Designing a nanobody against a Marsarchaeota transcription elongation factor

The site on this transcription elongation factor from Candidatus Marsarchaeota posed a problem of mixed chemistry. A helix bearing leucines, tyrosines and glycines lay beside a loop in which proline and isoleucine sat close to an acidic glutamate, with strands nearby. A binder had to cover the greasy side chains while accommodating both the charge and the polar backbone around them.

Target sequence: MGWIIGMGGRRRKRKIVLKTKRTPPKVFRCPICEGFPLRLDVEKDGAVTAKCAYCGLTKSFSVAAGSEPIDAYYALLSMLGGENLG

Starting nanobody (VHH, 122 residues): QVQLQESGGGLVQAGGSLRLSCAVSGSISNPPLMGWYRQAPGKQREFVASIFRIGFPIYRDSVKGRFTISRDNAKNTVYLQMNSLKPEDTAVYYCNAAVYSGSSVDEREDYWGQGTQVTVSS

Modelled complex:
Amino acid sequence: MGWIIGMGGRRRKRKIVLKTKRTPPKVFRCPICEGFPLRLDVEKDGAVTAKCAYCGLTKSFSVAAGSEPIDAYYALLSMLGGENLG
Amino acid sequence: QVQLQESGGGLVQAGGSLRLSCAVSGSISNPPLMGWYRQAPGKQREFVASIFRIGFPIYRDSVKGRFTISRDNAKNTVYLQMNSLKPEDTAVYYCNAAVYSGSSVDEREDYWGQGTQVTVSS
């Protein structure tokens, strides 16, 4: 089931993604302190560094090569909030 | 001191519903992450669902679509609505609250309730 904004918000006349030399950092709301910005630096090979300037949350992990920052954000949330056996 | 008090467990027939509640009291308020784990006899404790203070929920695959986690931050309480219950959902359900005290996710502290029994008869 696709979402209109998430999958169908295509802007053919604007190729903003193609203008960047590398995937730029994206900023998000930190799930721990709710501060802004939580920065995600996603490299082309899928290496991700997440860092919150307010609470100092830091996490390094990998996603699929070529992933978008929003996908890395959801991966981070799943790791932080998913299974934790203590 | 931190106390997590679960309620809402009980005996229900397959296909039925239960709603679990867990209130957090003591020295922590409005934890960034709250959730539910469960443990059946002879099995390891397993993740069921969690929800961030920002409202983002995460579910174990086997409960997606049947269980709904929610929280009321003003009441310091997390809820688990369990619908379409199956015998394999039978377990002691434990409330969990997690806080982070440092700059690394590895500095997470977890707090646990004493558990509430959910029994689903066939």
């Amino acid at each position: 089931m696709g979402w209109i904004i998430g999958m169908g918000g295509r802007r053919r006349k604007r190729k903003i993604v193609l203008k960047t030399k590398r995937t730029p950092p994206k900023v998000f709301r930190c799930p721990i302190c709710e501060g802004f910005p939580l920065r995600l630096d996603v490299e082309k090979d899928g290496a991700v560094t997440a860092k919150c300037a307010y609470c100092g949350l830091t996490k390094s992990f990998s996603v699929a090569a070529g992933s978008e920052p929003i996908d890395a954000y959801y991966a981070l949330l799943s790791m932080l909030g998913g299974e934790n056996l203590g | 001191q931190v106390q997590l008090q679960e309620s809402g467990g009980g005996l229900v027939q397959a296909g039925g519903s239960l709603r679990l509640s867990c209130a957090v009291s003591g020295s922590i308020s409005n934890p960034p992450l709250m959730g539910w784990y469960r443990q059946a006899p002879g099995k390891q404790r397993e993740f069921v669902a969690s929800i961030f203070r920002i409202g983002f929920p995460i579910y174990r695959d086997s409960v997606k679509g049947r269980f709904t986690i929610s929280r009321d931050n003003a009441k310091n309480t997390v809820y688990l609505q369990m619908n379409s219950l199956k015998p394999e959902d039978t377990a002691v359900y434990y409330c969990n609250a997690a806080v982070y005290s440092g700059s690394s996710v590895d500095e997470r502290e977890d707090y646990w309730g004493q558990g509430t029994q959910v029994t689903v008869s066939s």

All structures and binding outcomes described here came from computation, and none was measured. Residues are numbered sequentially along each chain, not by an antibody scheme. Each mutant was made from the current lead, the best design up to that point, and compared with it. All mutations were in the binder.

The first mutant combined Arg53→Tyr and Ile58→Met in CDR2 with Ser103→Lys in CDR3, and the predicted verdict was an impaired binder. Arg53 had formed a salt bridge with the target's Glu34 and a hydrogen bond to the backbone of its Ile32; tyrosine merely rested against Glu34. Met58 kept contact with target Gly81 but lost Ser78, while Lys103 retained the backbone pairing with target Thr58 and added a hydrogen bond there. Losing the charge pair was a plausible cause, although the mutations were not separated. The starting design stayed the lead.

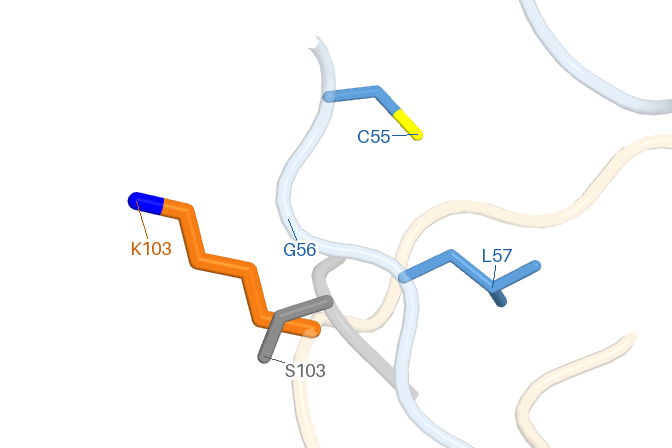
Ser103→Lys near target Cys55, Gly56 and Leu57, with the old side chain in gray, the new one in orange and target residues in blue. Only one of the repeated predictions is pictured each time, with dashes for its possible hydrogen bonds; the text follows the consensus of the predictions, so the two can differ.

When Ile54→His and Ile58→Thr in CDR2 were introduced with Tyr100→Met in CDR3, the prediction was looser binding. The original side chains had covered separate parts of the target: Ile54 lay against Arg29, Pro31 and Glu34, Ile58 against Ser78 and Gly81, and Tyr100 against Ile32. The mutant could not be placed reliably, so its contacts were unknown. Making two nonpolar positions more polar while removing an aromatic ring may have cost too much at once, and the set was dropped.

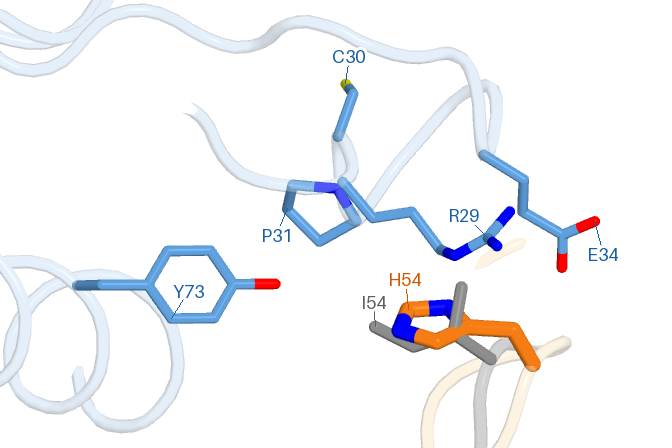
Ile54→His with target Arg29, Cys30, Pro31, Glu34 and Tyr73.

In the Ser101→Asn mutant, predicted recognition of the target was intact. Neither small polar side chain made lasting contact with the target from this CDR3 position, which fitted the lack of effect. Serine was kept.

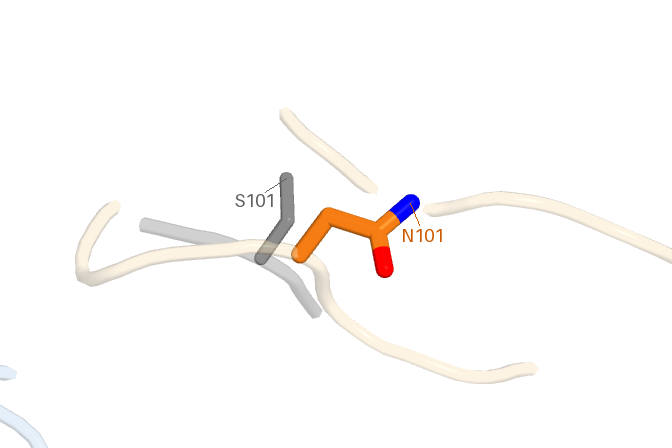
Ser101→Asn, with no target residue close enough to be drawn.

Within the binder's CDR3, Tyr100→Trp increased the predicted affinity. Both rings lay against Ile32 in the target loop, and the larger indole probably covered that branched hydrocarbon side chain more fully. The gain came even though the binder's Ile58 lost contact with target Ser78. This mutant became the current lead.

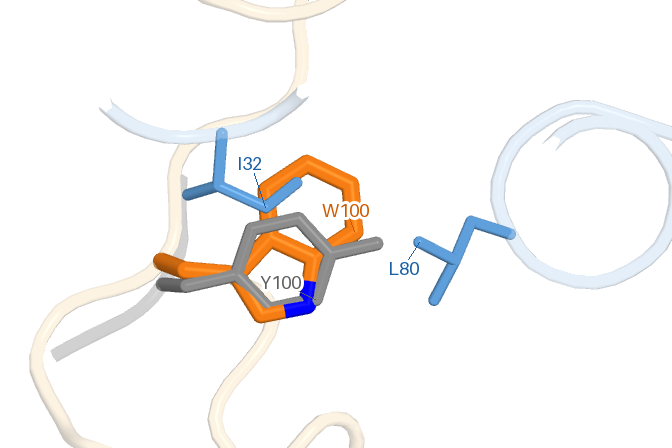
Tyr100→Trp with target Ile32 and Leu80.

The computed outcome of Phe52→Leu for engagement of the target was a loss. From CDR2, the phenyl ring had spanned Pro31 in the target loop and Leu77, Leu80 and Gly81 in the helix, whereas leucine reached only Leu77. Contacts gained elsewhere did not compensate: binder Tyr37 hydrogen-bonded to the backbone of target Asn84, binder Ile58 regained Ser78, and Trp100 reached Leu80. Being hydrophobic was apparently not enough without the breadth of the ring, and Phe52 stayed.

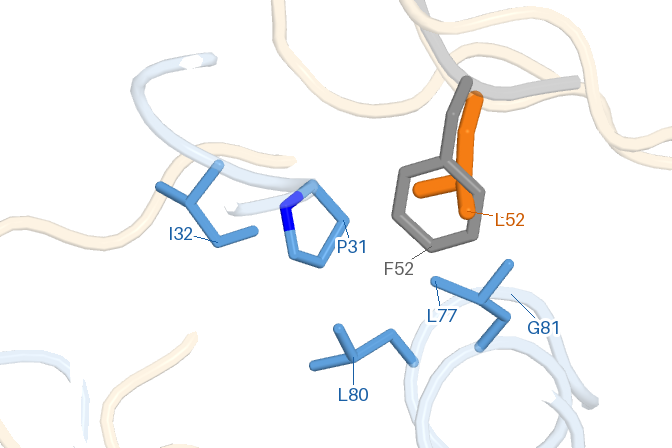
Phe52→Leu with target Pro31, Ile32, Leu77, Leu80 and Gly81.

For Leu33→Tyr in CDR1, the predicted verdict was a severely impaired binder. Tyrosine kept leucine's contact with target Gly81 and added a hydrogen bond to its backbone. However, the binder's Phe52 and Ile58 both lost Gly81 and its Phe47 lost Glu83, while Phe56 and Ile58 picked up Tyr73 and Leu77, respectively. Glycine lets a partner approach a helix closely, and the longer side chain may have pushed its neighbours out of that snug fit. The mutation was discarded.

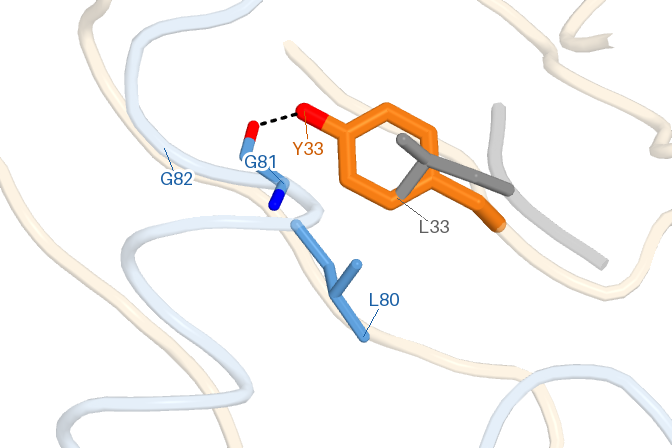
Leu33→Tyr with target Leu80, Gly81 and Gly82.

With Phe52→Ile introduced, the modelled binding was much looser. No dependable arrangement of the complex emerged to compare with phenylalanine's bridge between loop and helix. Isoleucine is smaller than phenylalanine and, unlike leucine, branches right next to the backbone, which may have made it an even poorer substitute. The lead was unchanged.

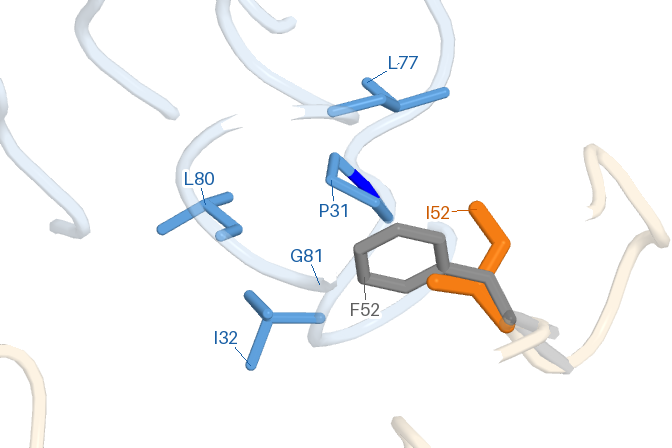
Phe52→Ile laid onto the earlier design's pose, with target Pro31, Ile32, Leu77, Leu80 and Gly81.

In the mutant carrying Pro32→Arg in CDR1 plus Phe56→Leu and Ile58→Ser in CDR2, predicted recognition was far poorer. In the lead, Pro32 had touched target Ile32, Phe56 had covered Tyr74 and Leu77, and Ile58 had met Gly81. The mutant's position on the target was too uncertain to interpret. Adding a charge beside Ile32 and shrinking two side chains on the helix could each have hurt, and none of these mutations was kept.

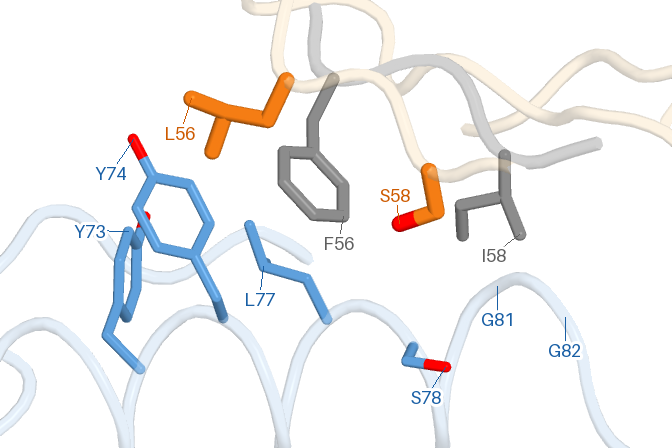
Phe56→Leu and Ile58→Ser with target Tyr73, Tyr74, Leu77, Ser78, Gly81 and Gly82.

On its own, Phe56→Asn sharply decreased the binder's predicted affinity. Asparagine still touched target Leu77 but lost Tyr74, and the nanobody settled in a different position. A short polar amide probably could not replace a broad ring over this aromatic and aliphatic stretch of helix. Phenylalanine remained.

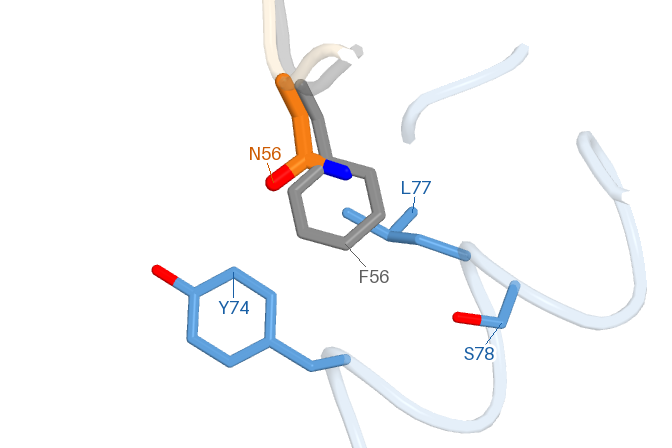
Phe56→Asn with target Tyr74, Leu77 and Ser78.

The predicted outcome of Glu109→Tyr in CDR3 was an improvement. Neither residue touched the target consistently, so direct contact did not explain it. Elsewhere, binder Tyr37 gained a hydrogen bond to the backbone of target Asn84, Trp100 reached Leu80, and Ser104 paired its backbone with that of Thr58. The mutation may have acted indirectly through the shape of CDR3. It was carried forward with Trp100 as the current lead.

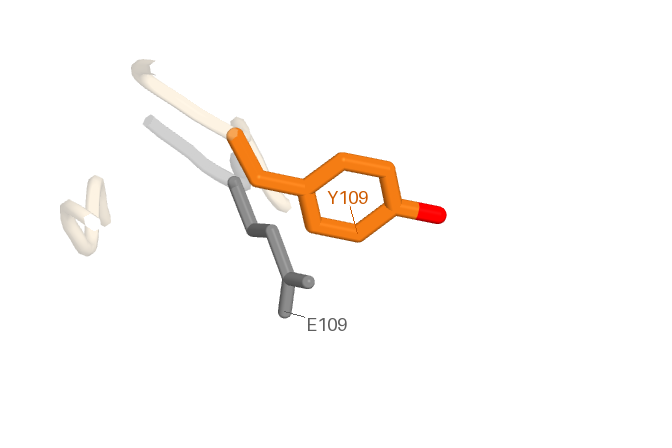
Glu109→Tyr, with no target residue near enough to appear.

Ser101→Asn was then made in this new background, and the computed verdict was a greatly impaired binder. Position 101 again stayed clear of the target, but the binder moved, and the Tyr37, Trp100 and Ser104 interactions that had arrived with Tyr109 disappeared. Since the same mutation had been neutral earlier, its cost seemed to depend on the rest of CDR3, perhaps on a conformation favored by Tyr109. Serine was retained.

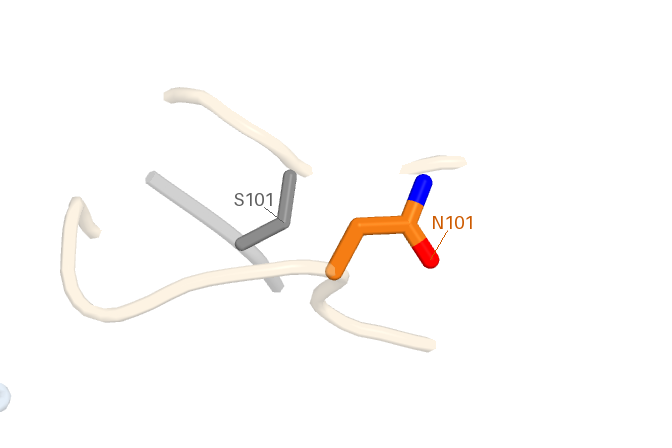
Ser101→Asn in the Tyr109 background, with no target residue within drawing range.

Introducing Ile54→Trp in CDR2 together with Val105→Pro and Asp110→Asn in CDR3 gave tighter predicted binding. Trp54 gave up isoleucine's contact with target Arg29, kept Pro31 and Glu34, reached Leu77 and hydrogen-bonded to the backbone of Pro31. An indole offers both a wide nonpolar face and an NH donor, which plausibly suited this junction of loop and helix. Pro105 touched only target Gly56, where valine had also met Cys55 and Leu57. Asn110 lost the aspartate's hydrogen bond to Asn84 and just grazed Leu85.

Nearby, binder Phe47 gained target Gly81, Ile58 gained Leu77, and Asp106 formed a backbone hydrogen bond with Lys59. Phe52, Arg53 and Trp100 gave up close contact with Gly81, Glu34 and Leu80, respectively, though the salt bridge survived. No single mutation could be credited, and all three entered the current lead.

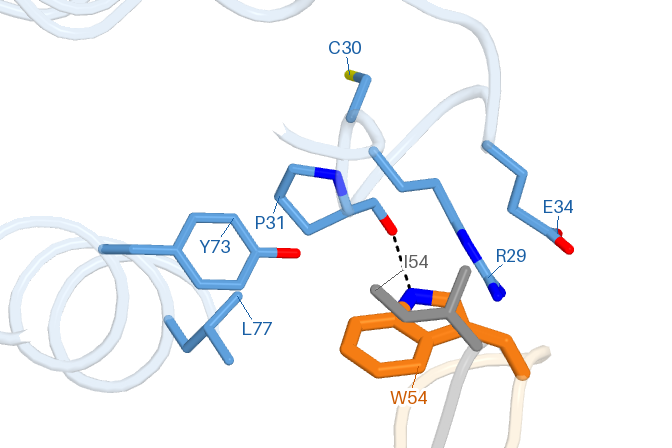
Ile54→Trp with target Arg29, Cys30, Pro31, Glu34, Tyr73 and Leu77.

In the Glu107→Gly mutant, modelled recognition was essentially unchanged. This CDR3 position had no persistent target contact in either form. Binder Ser50 gained contact with target Gly81 and Arg108 formed a salt bridge with Glu83, while Pro105 lost Gly56 and Asp106 lost its bond to Lys59. These exchanges may have cancelled out, and glutamate was kept.

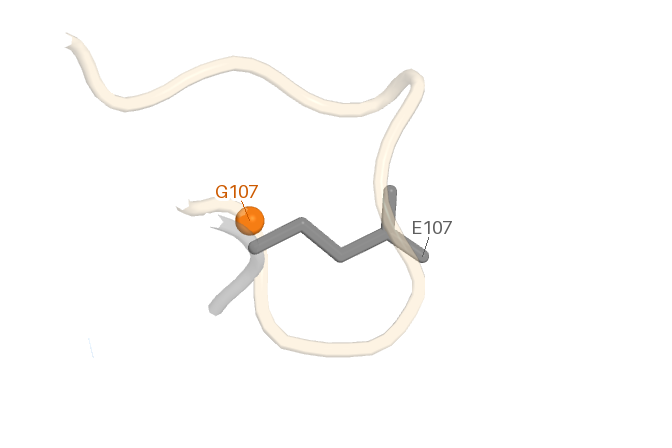
Glu107→Gly, with no target residue close enough to be shown.

Within CDR1, Pro32→Gly greatly decreased the predicted affinity. Proline had rested against target Ile32, whereas glycine only brushed Glu34. Binder Arg53 and Trp54 lost their hydrogen bonds to the target loop's backbone, and Phe52 lost Leu80. New contacts from Trp54 to Arg29 and from Pro105 to Leu57 did not make up for this. Proline probably supplied both a compact nonpolar surface and a rigidity that supported neighbouring CDR2, and it stayed.

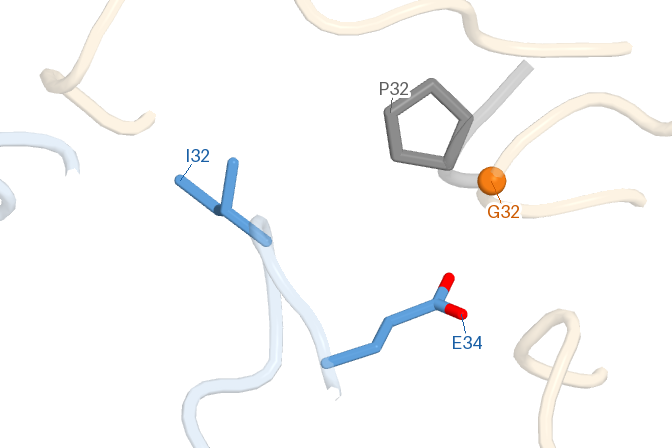
Pro32→Gly with target Ile32 and Glu34.

The computed outcome of combining Phe52→Leu, Trp54→Ile and Ile58→Leu in CDR2 was a large loss. The mutant yielded no trustworthy binding geometry. It lacked both rings that had joined target Pro31 to Leu77, and it changed the branching of the residue facing Leu77 and Ser78. Leu52 had already been unfavorable alone, while Ile54 had served in earlier leads, but their shares here could not be assigned. The set was rejected.

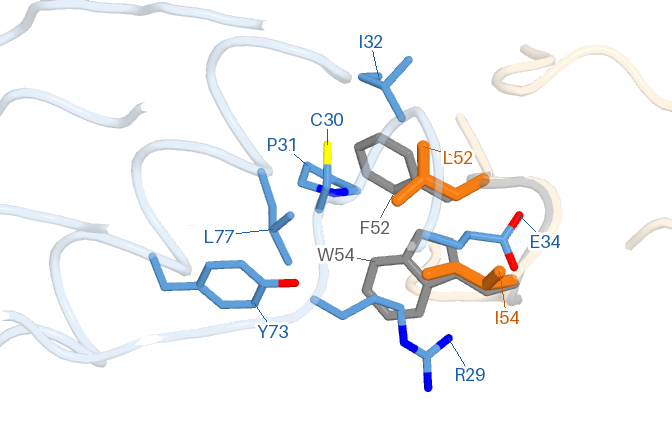
Phe52→Leu and Trp54→Ile laid onto the earlier design's pose, with target Arg29, Cys30, Pro31, Ile32, Glu34, Tyr73 and Leu77.

For Phe52→Val, the predicted verdict was a badly impaired binder. Phenylalanine had covered target Pro31, Leu77 and Leu80, and with valine the complex could not be modelled with any certainty. As with leucine and isoleucine, the likely shortcoming was a side chain too small to span loop and helix. The lead stood.

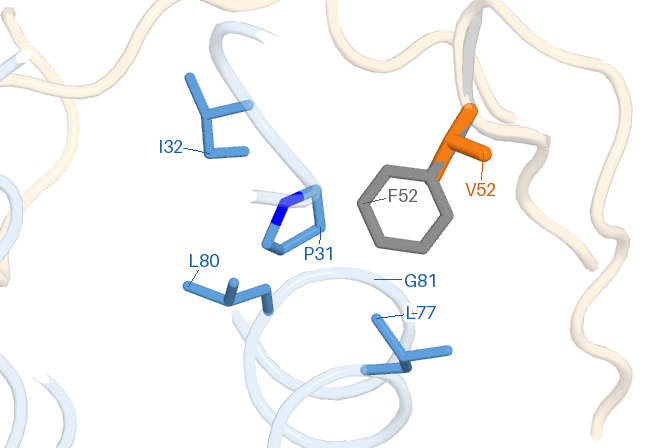
Phe52→Val laid onto the earlier design's pose, with target Pro31, Ile32, Leu77, Leu80 and Gly81.

The best design overall carried Ile54→Trp, Tyr100→Trp, Val105→Pro, Glu109→Tyr and Asp110→Asn. Its interface was modelled with confidence, and it was predicted to bind far better than the starting nanobody.

Final sequence: QVQLQESGGGLVQAGGSLRLSCAVSGSISNPPLMGWYRQAPGKQREFVASIFRWGFPIYRDSVKGRFTISRDNAKNTVYLQMNSLKPEDTAVYYCNAAVWSGSSPDERYNYWGQGTQVTVSS

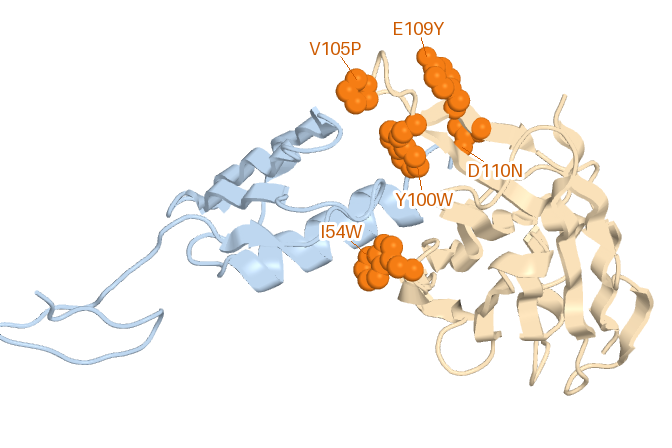
The whole final complex, with the target in pale blue, the binder in pale orange and the side chains that differ from the start as orange spheres.

Taken together, the predictions favored broad aromatic side chains over the target's loop and helix. Binder Phe52 bridged Pro31, Leu77 and Leu80, Phe56 covered Tyr74 and Leu77, and Trp100 covered Ile32, where the rigid Pro32 also sat. Near target Gly81, they preferred the compact Leu33 to a longer tyrosine. The best design also held the target loop through polar bonds, with Arg53 pairing with Glu34 and both Arg53 and Trp54 bonding to backbone. These two residues, like Ile58 on the helix and Pro105 and Asn110 in CDR3, were supported only by combined mutants.

The predictions argued against smaller aliphatic residues at binder position 52, a small polar residue at 56, extra bulk at 33 and glycine at 32. They also favored Tyr109 with Ser101 left in place, although neither held the target directly, so CDR3 positions outside the interface needed judging in each new background.